# Mutating a minibinder against 8-oxo-dGTP diphosphatase

The target, 8-oxo-dGTP diphosphatase: MVSLSLLAVRAFIKNDKGEILIIKRSATCKTNPLRWELPGGKVNLGEPIEEALKREVKEETGLDINPDGILGVAEQELTIFKAIHIIIECSAKGRLRLSGEHEAYAWVKPGDLRYYELTDWFQNFLSKL

The starting minibinder, 63 residues long: QITLVEMMKELVRQGDMEGVKQLAAVYLLHPELNQGASLDSLSPEERRIVERAMRKVREARAQ

The two are predicted to dock like this:
Amino acid sequence: MVSLSLLAVRAFIKNDKGEILIIKRSATCKTNPLRWELPGGKVNLGEPIEEALKREVKEETGLDINPDGILGVAEQELTIFKAIHIIIECSAKGRLRLSGEHEAYAWVKPGDLRYYELTDWFQNFLSKL
Amino acid sequence: QITLVEMMKELVRQGDMEGVKQLAAVYLLHPELNQGASLDSLSPEERRIVERAMRKVREARAQ
Repeated sequence: MVSLSLLAVRAFIKNDKGEILIIKRSATCKTNPLRWELPGGKVNLGEPIEEALKREVKEETGLDINPDGILGVAEQELTIFKAIHIIIECSAKGRLRLSGEHEAYAWVKPGDLRYYELTDWFQNFLSKL
Repeated sequence: QITLVEMMKELVRQGDMEGVKQLAAVYLLHPELNQGASLDSLSPEERRIVERAMRKVREARAQ
């Protein structure tokens, strides 16, 4: 059986206090409504991974990121799709401004992430650390 | 520029063999993302690990 695959990139952005940026999906999202996730999204066909990450983070948060390196990978099993999320450590500059696709943001100490309702793939990623 | 090969190299350094297998699947399924990157940039040990992961992905797909 052939499994269709989706590729996503996610920005693990730390500030000077060691806090991680998470953003809350809007109530109108088709999947994972109101769940918290890392900024990022789907890689377009033919798009370099770094460009996709910068584009998605800029669109969603207004921030300009400087990717540093891969932190890890999370798999998300969907009905007929498998989604692979590449998680990349980043620094960021600029003024945070959310797009309409997300309704809240938070800077969170890593140890406090467990108190947030995270997307399934993000929860799975953290369980492996 | 971050390539799939460079990311797999870093995952090998981290000891994240599950991540290596997951990216090997991406490498094989999305050749357009390789950007002409070569496995030659890996050390011999890294290359053996990555190529083993790729063979397992191919075998699983062959059924």

The site centers on target strands bearing hydrophobic L7, I70, V73, I84 and I86, alongside polar S5 and charged E75 and K82. Target helices contribute I49, E50 and K128. The binder initially meets this surface mainly through its first two helices.

All structures and effects here come from computational predictions of the interface, and none is measured. Each round mutates the parent sequence, meaning the best design so far, and is judged against it.

## Round 1

Problem: Would G to V at position 19 help or hurt the interaction?

Solution: Hurt, and badly, the prediction says. In helix 2, binder G19 only grazes target V73, and the valine variant cannot be placed reliably. There may be too little room for a branched side chain. The parent sequence stays.

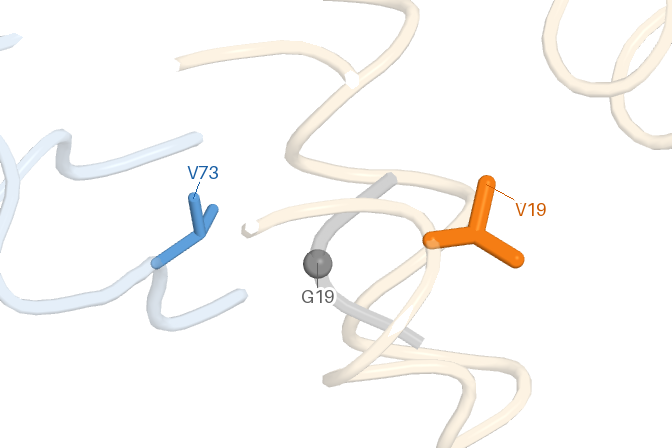
G to V at position 19, overlaid on the earlier pose near target V73, with the old residue gray, the new orange and the target blue. Each close-up shows one of several predicted models, with close polar atoms joined by dashes; the description keeps to bonds found in a majority of the models.

## Round 2

Problem: Are V to K at position 5, D to N at position 16 and L to V at position 23 likely to hurt the interaction?

Solution: Yes, a large loss is predicted. Beforehand, binder L23 in helix 2 rests against target V73 and I86, loop residue D16 skims target G72, and V5 in helix 1 has no lasting contact. The variant lacks a dependable pose and is dropped, with no single mutation identifiable as the cause.

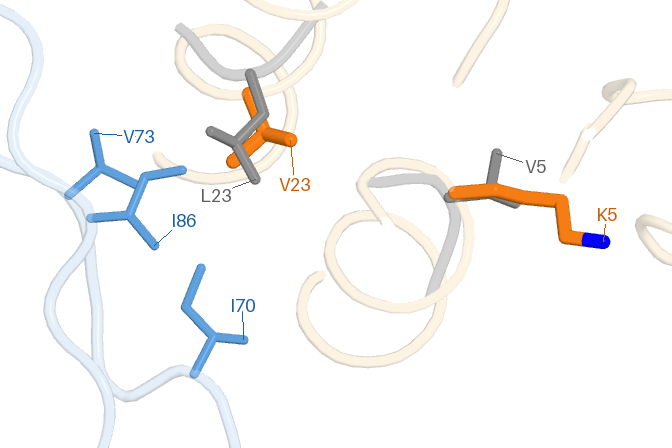
L to V at position 23 and V to K at position 5, with target I70, V73 and I86.

## Round 3

Problem: Classify binding after A to E at position 25 as increased, decreased or unchanged.

Solution: Increased, by prediction. Binder A25 in helix 2 has no consistent partner, whereas the longer, negative glutamate forms a salt bridge with target K82. This apparently outweighs its proximity to the negative target E75. The mutation joins the parent sequence.

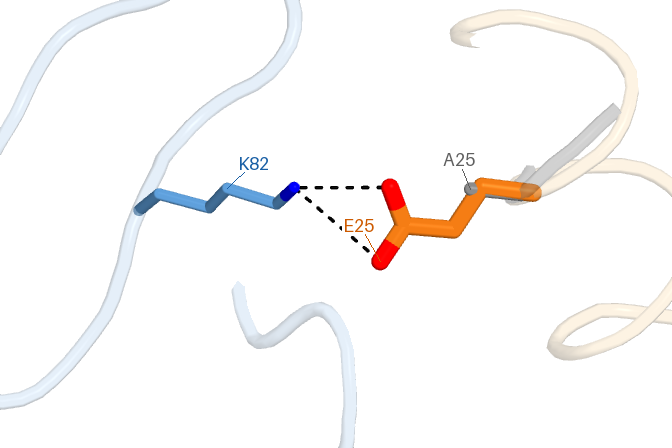
A to E at position 25, with target K82.

## Round 4

Problem: Do Q to R at position 1, M to E at position 7 and E to Q at position 18 leave binding intact?

Solution: No, predicted binding is severely impaired. In the parent sequence, binder M7 in helix 1 lies against target I70 and I86, while binder Q1 and E18 brush target E50 and K128, respectively. Forcing a charge against isoleucines is a plausible culprit, but it is not isolated, and the variant's placement is uncertain. None is kept.

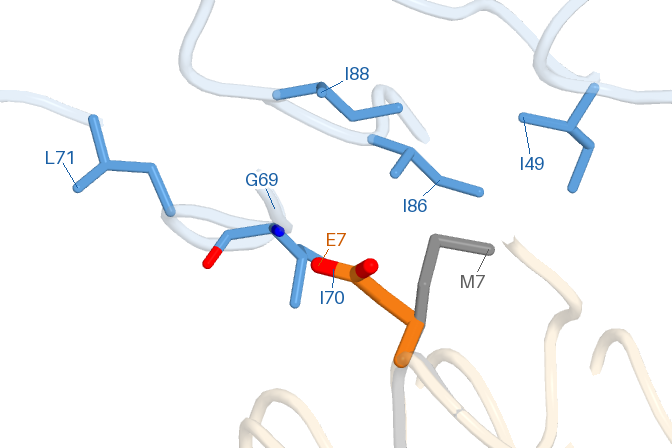
M to E at position 7, overlaid on the earlier pose, with target I49, G69, I70, L71, I86 and I88.

## Round 5

Problem: Should H to Q at position 30 go forward in affinity maturation?

Solution: Optional; predicted binding seems unaffected. Glutamine in this binder loop hydrogen-bonds to the backbone of target S5, where histidine has no stable contact. The bond may merely replace one with water. The parent sequence keeps H30.

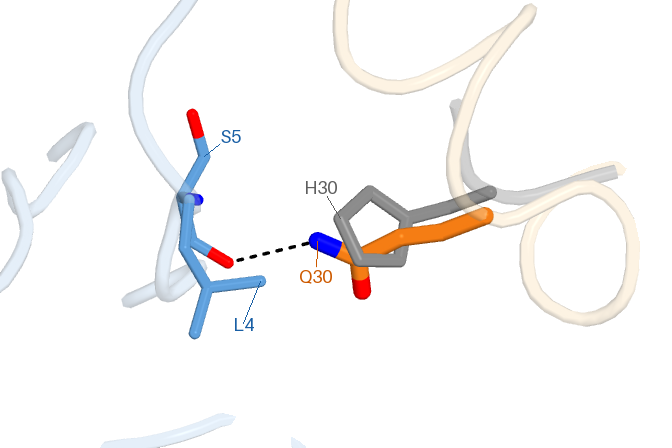
H to Q at position 30, with target L4 and S5.

## Round 6

Problem: Would I to V at position 2, L to I at position 23 and E to Y at position 25 help or hurt?

Solution: They are predicted to hurt. Binder Y25 leans on target I84 but gives up the bridge to target K82, a possible cause. Binder I23 adds target I70, and loop position 2 trades target I88 for E50. Elsewhere, binder L4 loses target I49, while target E75 gains a hydrogen bond from binder Q22 and a nearby like charge from binder E18. The set is dropped.

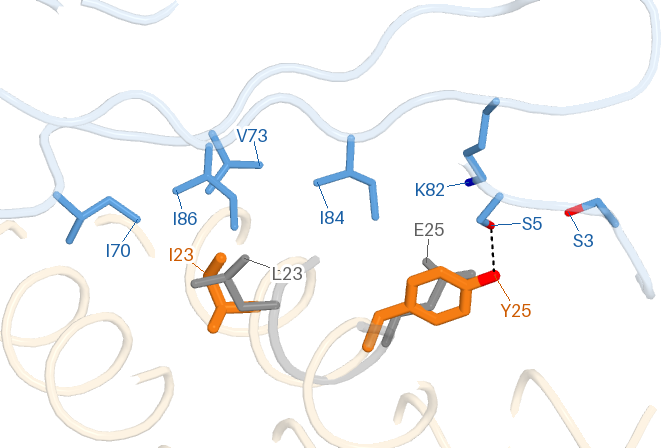
L to I at position 23 and E to Y at position 25, with target S3, S5, I70, V73, K82, I84 and I86.

## Round 7

Problem: Could you say whether Q to N at position 22 is likely to hurt the interaction?

Solution: No, it is actually expected to help. In helix 2, binder N22 retains target V73 and E75 and adds I84, suggesting a snugger fit in this setting, although binder E18 now sits near the like charge of target E75. N22 is carried forward.

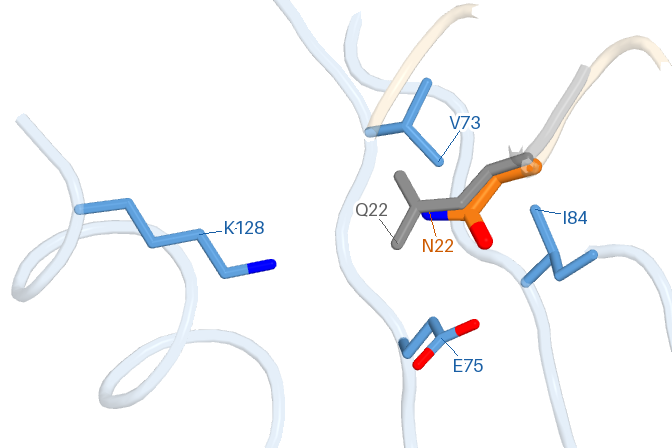
Q to N at position 22, with target V73, E75, I84 and K128.

## Round 8

Problem: Does L to V at position 23 alone leave binding intact?

Solution: No, modelled binding falls sharply. Leucine reaches target V73 and I86, but the shorter valine scarcely meets V73. Binder N22 also loses target V73, and binder E18 its salt bridge with target K128, so helix 2 may sit less well in this sequence. New contacts from binder I2, M7 and L11 do not compensate. L23 stays.

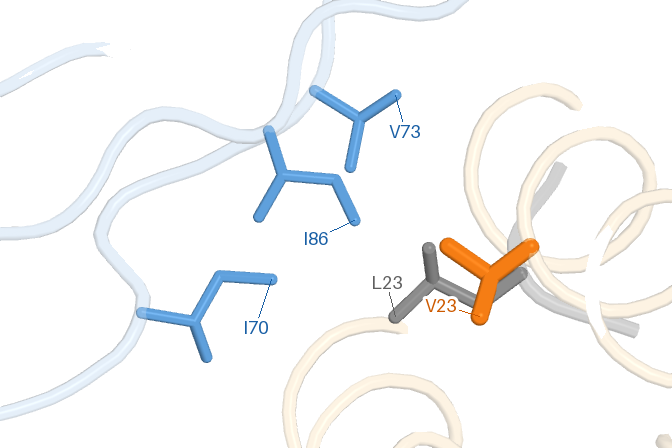
L to V at position 23, with target I70, V73 and I86.

## Round 9

Problem: Classify binding after L to D at position 29 as increased, decreased or unchanged.

Solution: Essentially unchanged in the prediction. Binder L29 in helix 2 just brushes target S5, whereas aspartate hydrogen-bonds to its backbone and side chain. The cost of stripping water from a charge may offset that gain here. The parent sequence stands.

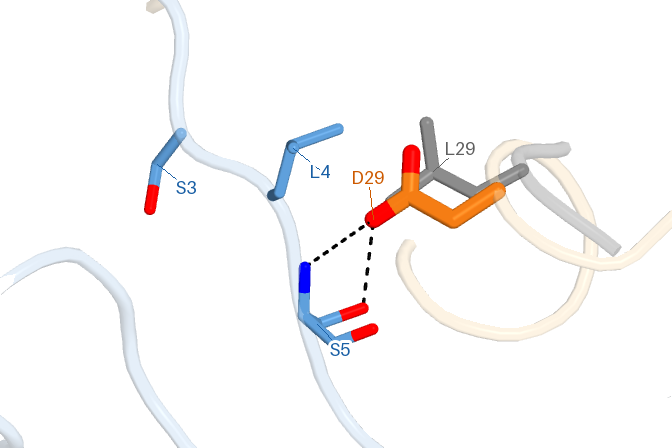
L to D at position 29, with target S3, L4 and S5.

## Round 10

Problem: Should E to Q at position 18 go forward?

Solution: Optional; computed binding is about the same. This helix 2 residue exchanges its salt bridge with target K128 for a hydrogen bond to target E75, formerly a like-charged neighbor. Lost attraction and relieved repulsion may cancel. Binder E18 stays.

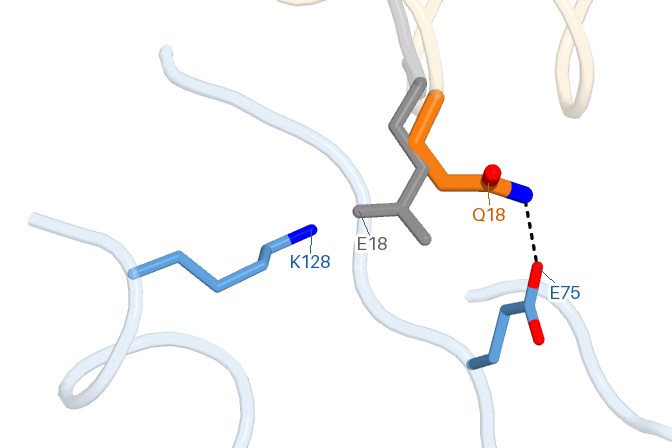
E to Q at position 18, with target E75 and K128.

## Round 11

Problem: Would E to Q at position 25 help or hurt?

Solution: Hurt, according to the prediction. Glutamine hydrogen-bonds to target S5 but cannot form the salt bridge with target K82. Binder E18 also loses its bridge to target K128, and new hydrogen bonds from binder I2, Q14 and N22 do not make up the difference. Since size hardly changes, charge probably matters. E25 stays.

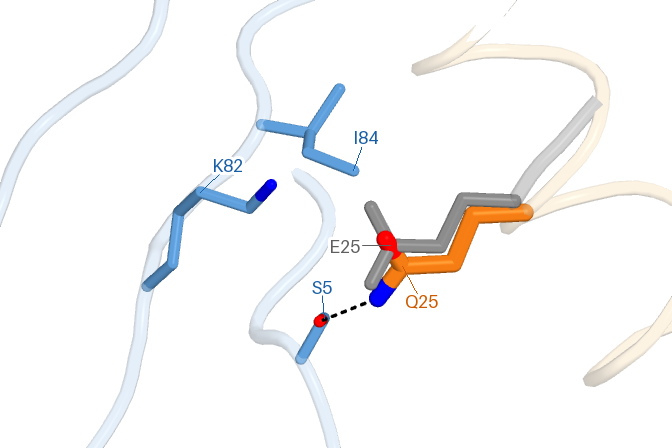
E to Q at position 25, with target S5, K82 and I84.

## Round 12

Problem: Is E to A at position 25 likely to hurt the interaction?

Solution: Yes, weaker binding is predicted. Alanine cannot reach target K82, and although binder I2 and M7 gain contacts with target E50 and I49, respectively, the salt bridge seems worth more. The parent sequence is unchanged.

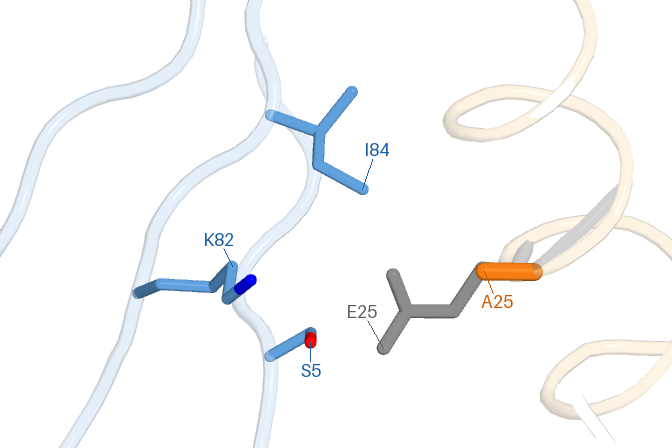
E to A at position 25, with target S5, K82 and I84.

## Round 13

Problem: Classify binding after N to Q at position 22, L to V at position 23 and L to D at position 29 as increased, decreased or unchanged.

Solution: Predicted binding is increased. Binder Q22 lies against target V73 and I84 and hydrogen-bonds to target E75. Binder D29 bonds to target S5, while binder V23 only skims target V73 and I86. Elsewhere, binder I2 gains target I49 and E50, binder M7 gains target I49, and binder L11 leaves target I70.

Separately, Q22 trails N22, V23 does far worse than L23, and D29 is neutral. The combination may seat the binder differently, though the contacts do not fully explain the gain. All three enter the parent sequence.

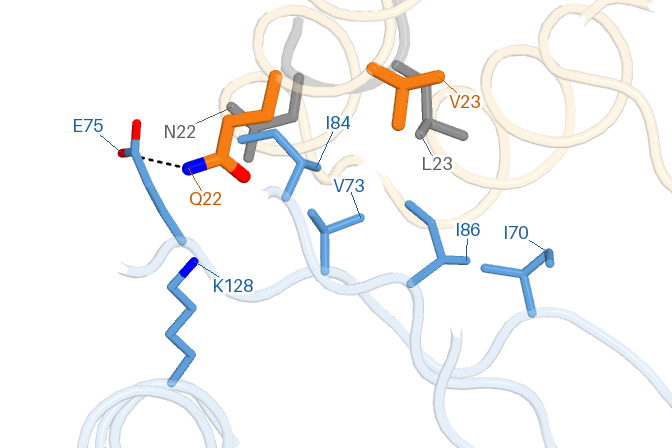
N to Q at position 22 and L to V at position 23, with target I70, V73, E75, I84, I86 and K128.

## Round 14

Problem: Does T to N at position 3 leave binding intact?

Solution: No, it greatly impairs predicted binding. Neither residue in this binder loop keeps contact with the target, while binder I2 gains target I88 and binder L11 regains target I70. These contacts do not explain the loss. T3 stays.

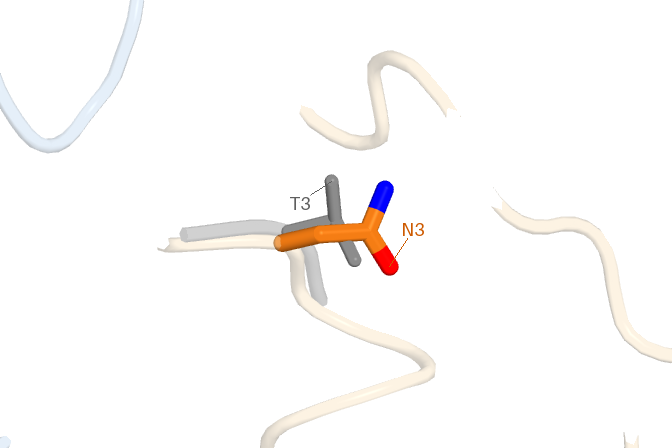
T to N at position 3, with no target residue near enough to draw.

## Round 15

Problem: Should Q to E at position 22, E to A at position 25 and A to R at position 60 go forward?

Solution: No; they are predicted to undermine binding severely. Binder E22 replaces a hydrogen bond to target E75 with a like-charge pairing. Binder A25 loses the bridge to target K82, and R60, in binder helix 3, brings positive charge near that lysine, where alanine only grazed target V2. Each could contribute.

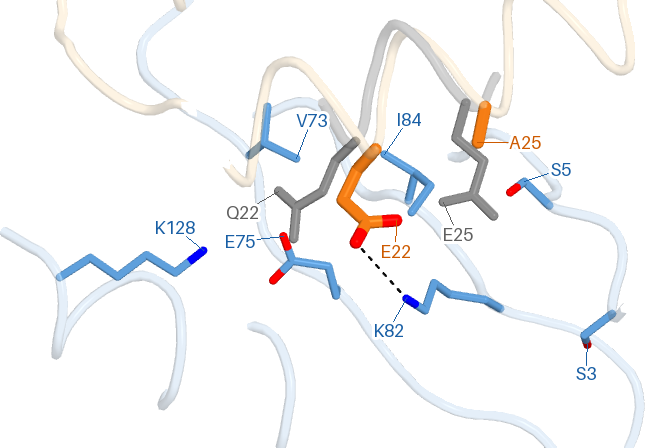
Q to E at position 22 and E to A at position 25, with target S3, S5, V73, E75, K82, I84 and K128.

## Round 16

Problem: Would D to I at position 29 help or hurt?

Solution: Hurt, by a wide predicted margin. Isoleucine's side chain cannot hydrogen-bond to target S5, and binder E25 loses its packing against target K82. Because leucine matches aspartate in round 9, the penalty may reflect the changed neighbors or isoleucine's branching within a helix. D29 stays.

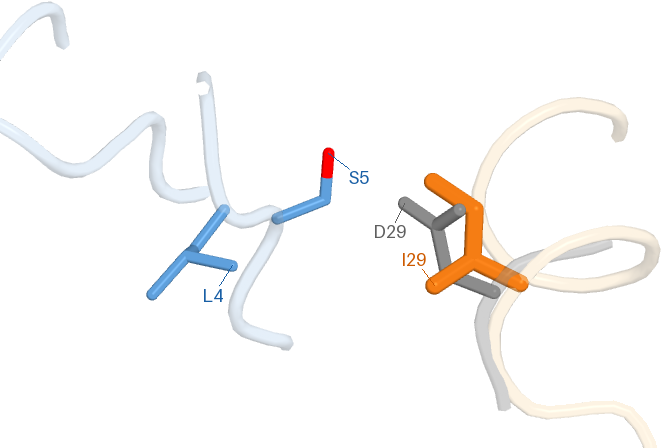
D to I at position 29, with target L4 and S5.

## Round 17

Problem: Are H to N at position 30, E to D at position 32 and L to I at position 33 likely to hurt the interaction?

Solution: Yes, a loss is expected. In this binder loop, N30 preserves the bond that H30 now makes to the backbone of target S5, and I33 keeps target L7 while adding I49. Binder L11 regains target I70. The shorter binder D32 loosens contact with target L45, a possible but unisolated cause. None is kept.

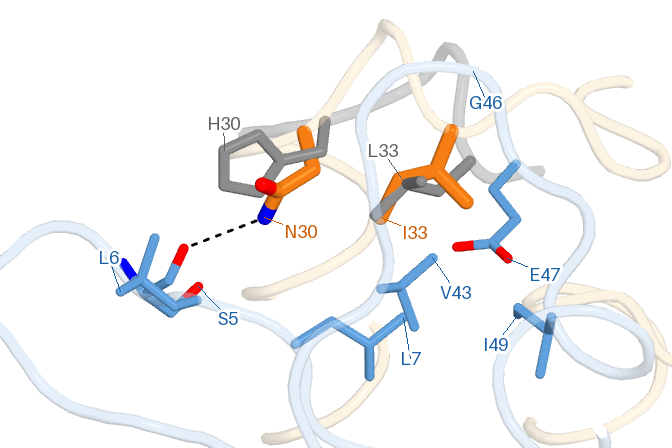
L to I at position 33 and H to N at position 30, with target S5, L6, L7, V43, G46, E47 and I49.

## The resulting design

The best design overall comes from round 13: QITLVEMMKELVRQGDMEGVKQVAEVYLDHPELNQGASLDSLSPEERRIVERAMRKVREARAQ

It differs from the start by V23, E25 and D29, and is predicted to bind far better, with a confidently modelled interface.

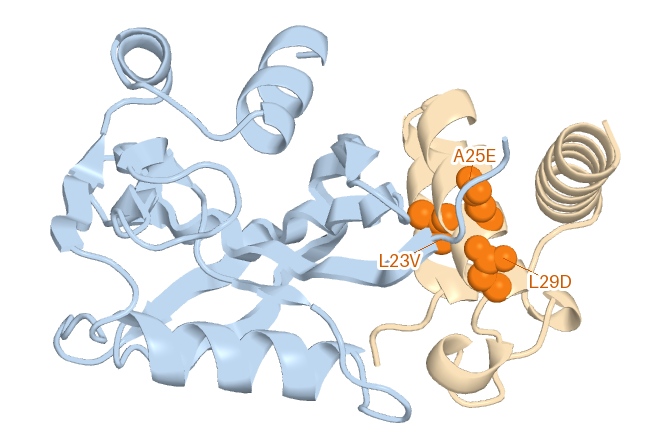
The final complex, with the target pale blue, the binder pale orange and side chains that differ from the start as orange spheres.

## What this target wants

The predictions favor a hydrophobic center: binder I2, L4 and M7 against target I49, M7 also against target I70 and I86, L11 against target V73, and V26 against target L7 and I84. Most of these are supported by modelled contacts rather than individual mutations.

Around that center, the clearest preference is for glutamate at binder position 25, facing target K82. The predictions also favor an amide at position 22 beside target E75 and, in the final setting, aspartate at position 29 for target S5. Position 23 depends on its neighbors, with valine favored only alongside binder Q22 and D29.

They disfavor valine at binder position 19, asparagine at 3 and isoleucine at 29. Less certainly, since the evidence comes from combined mutations, they also disfavor acidic residues at binder positions 7 and 22, and positive charge near target K82.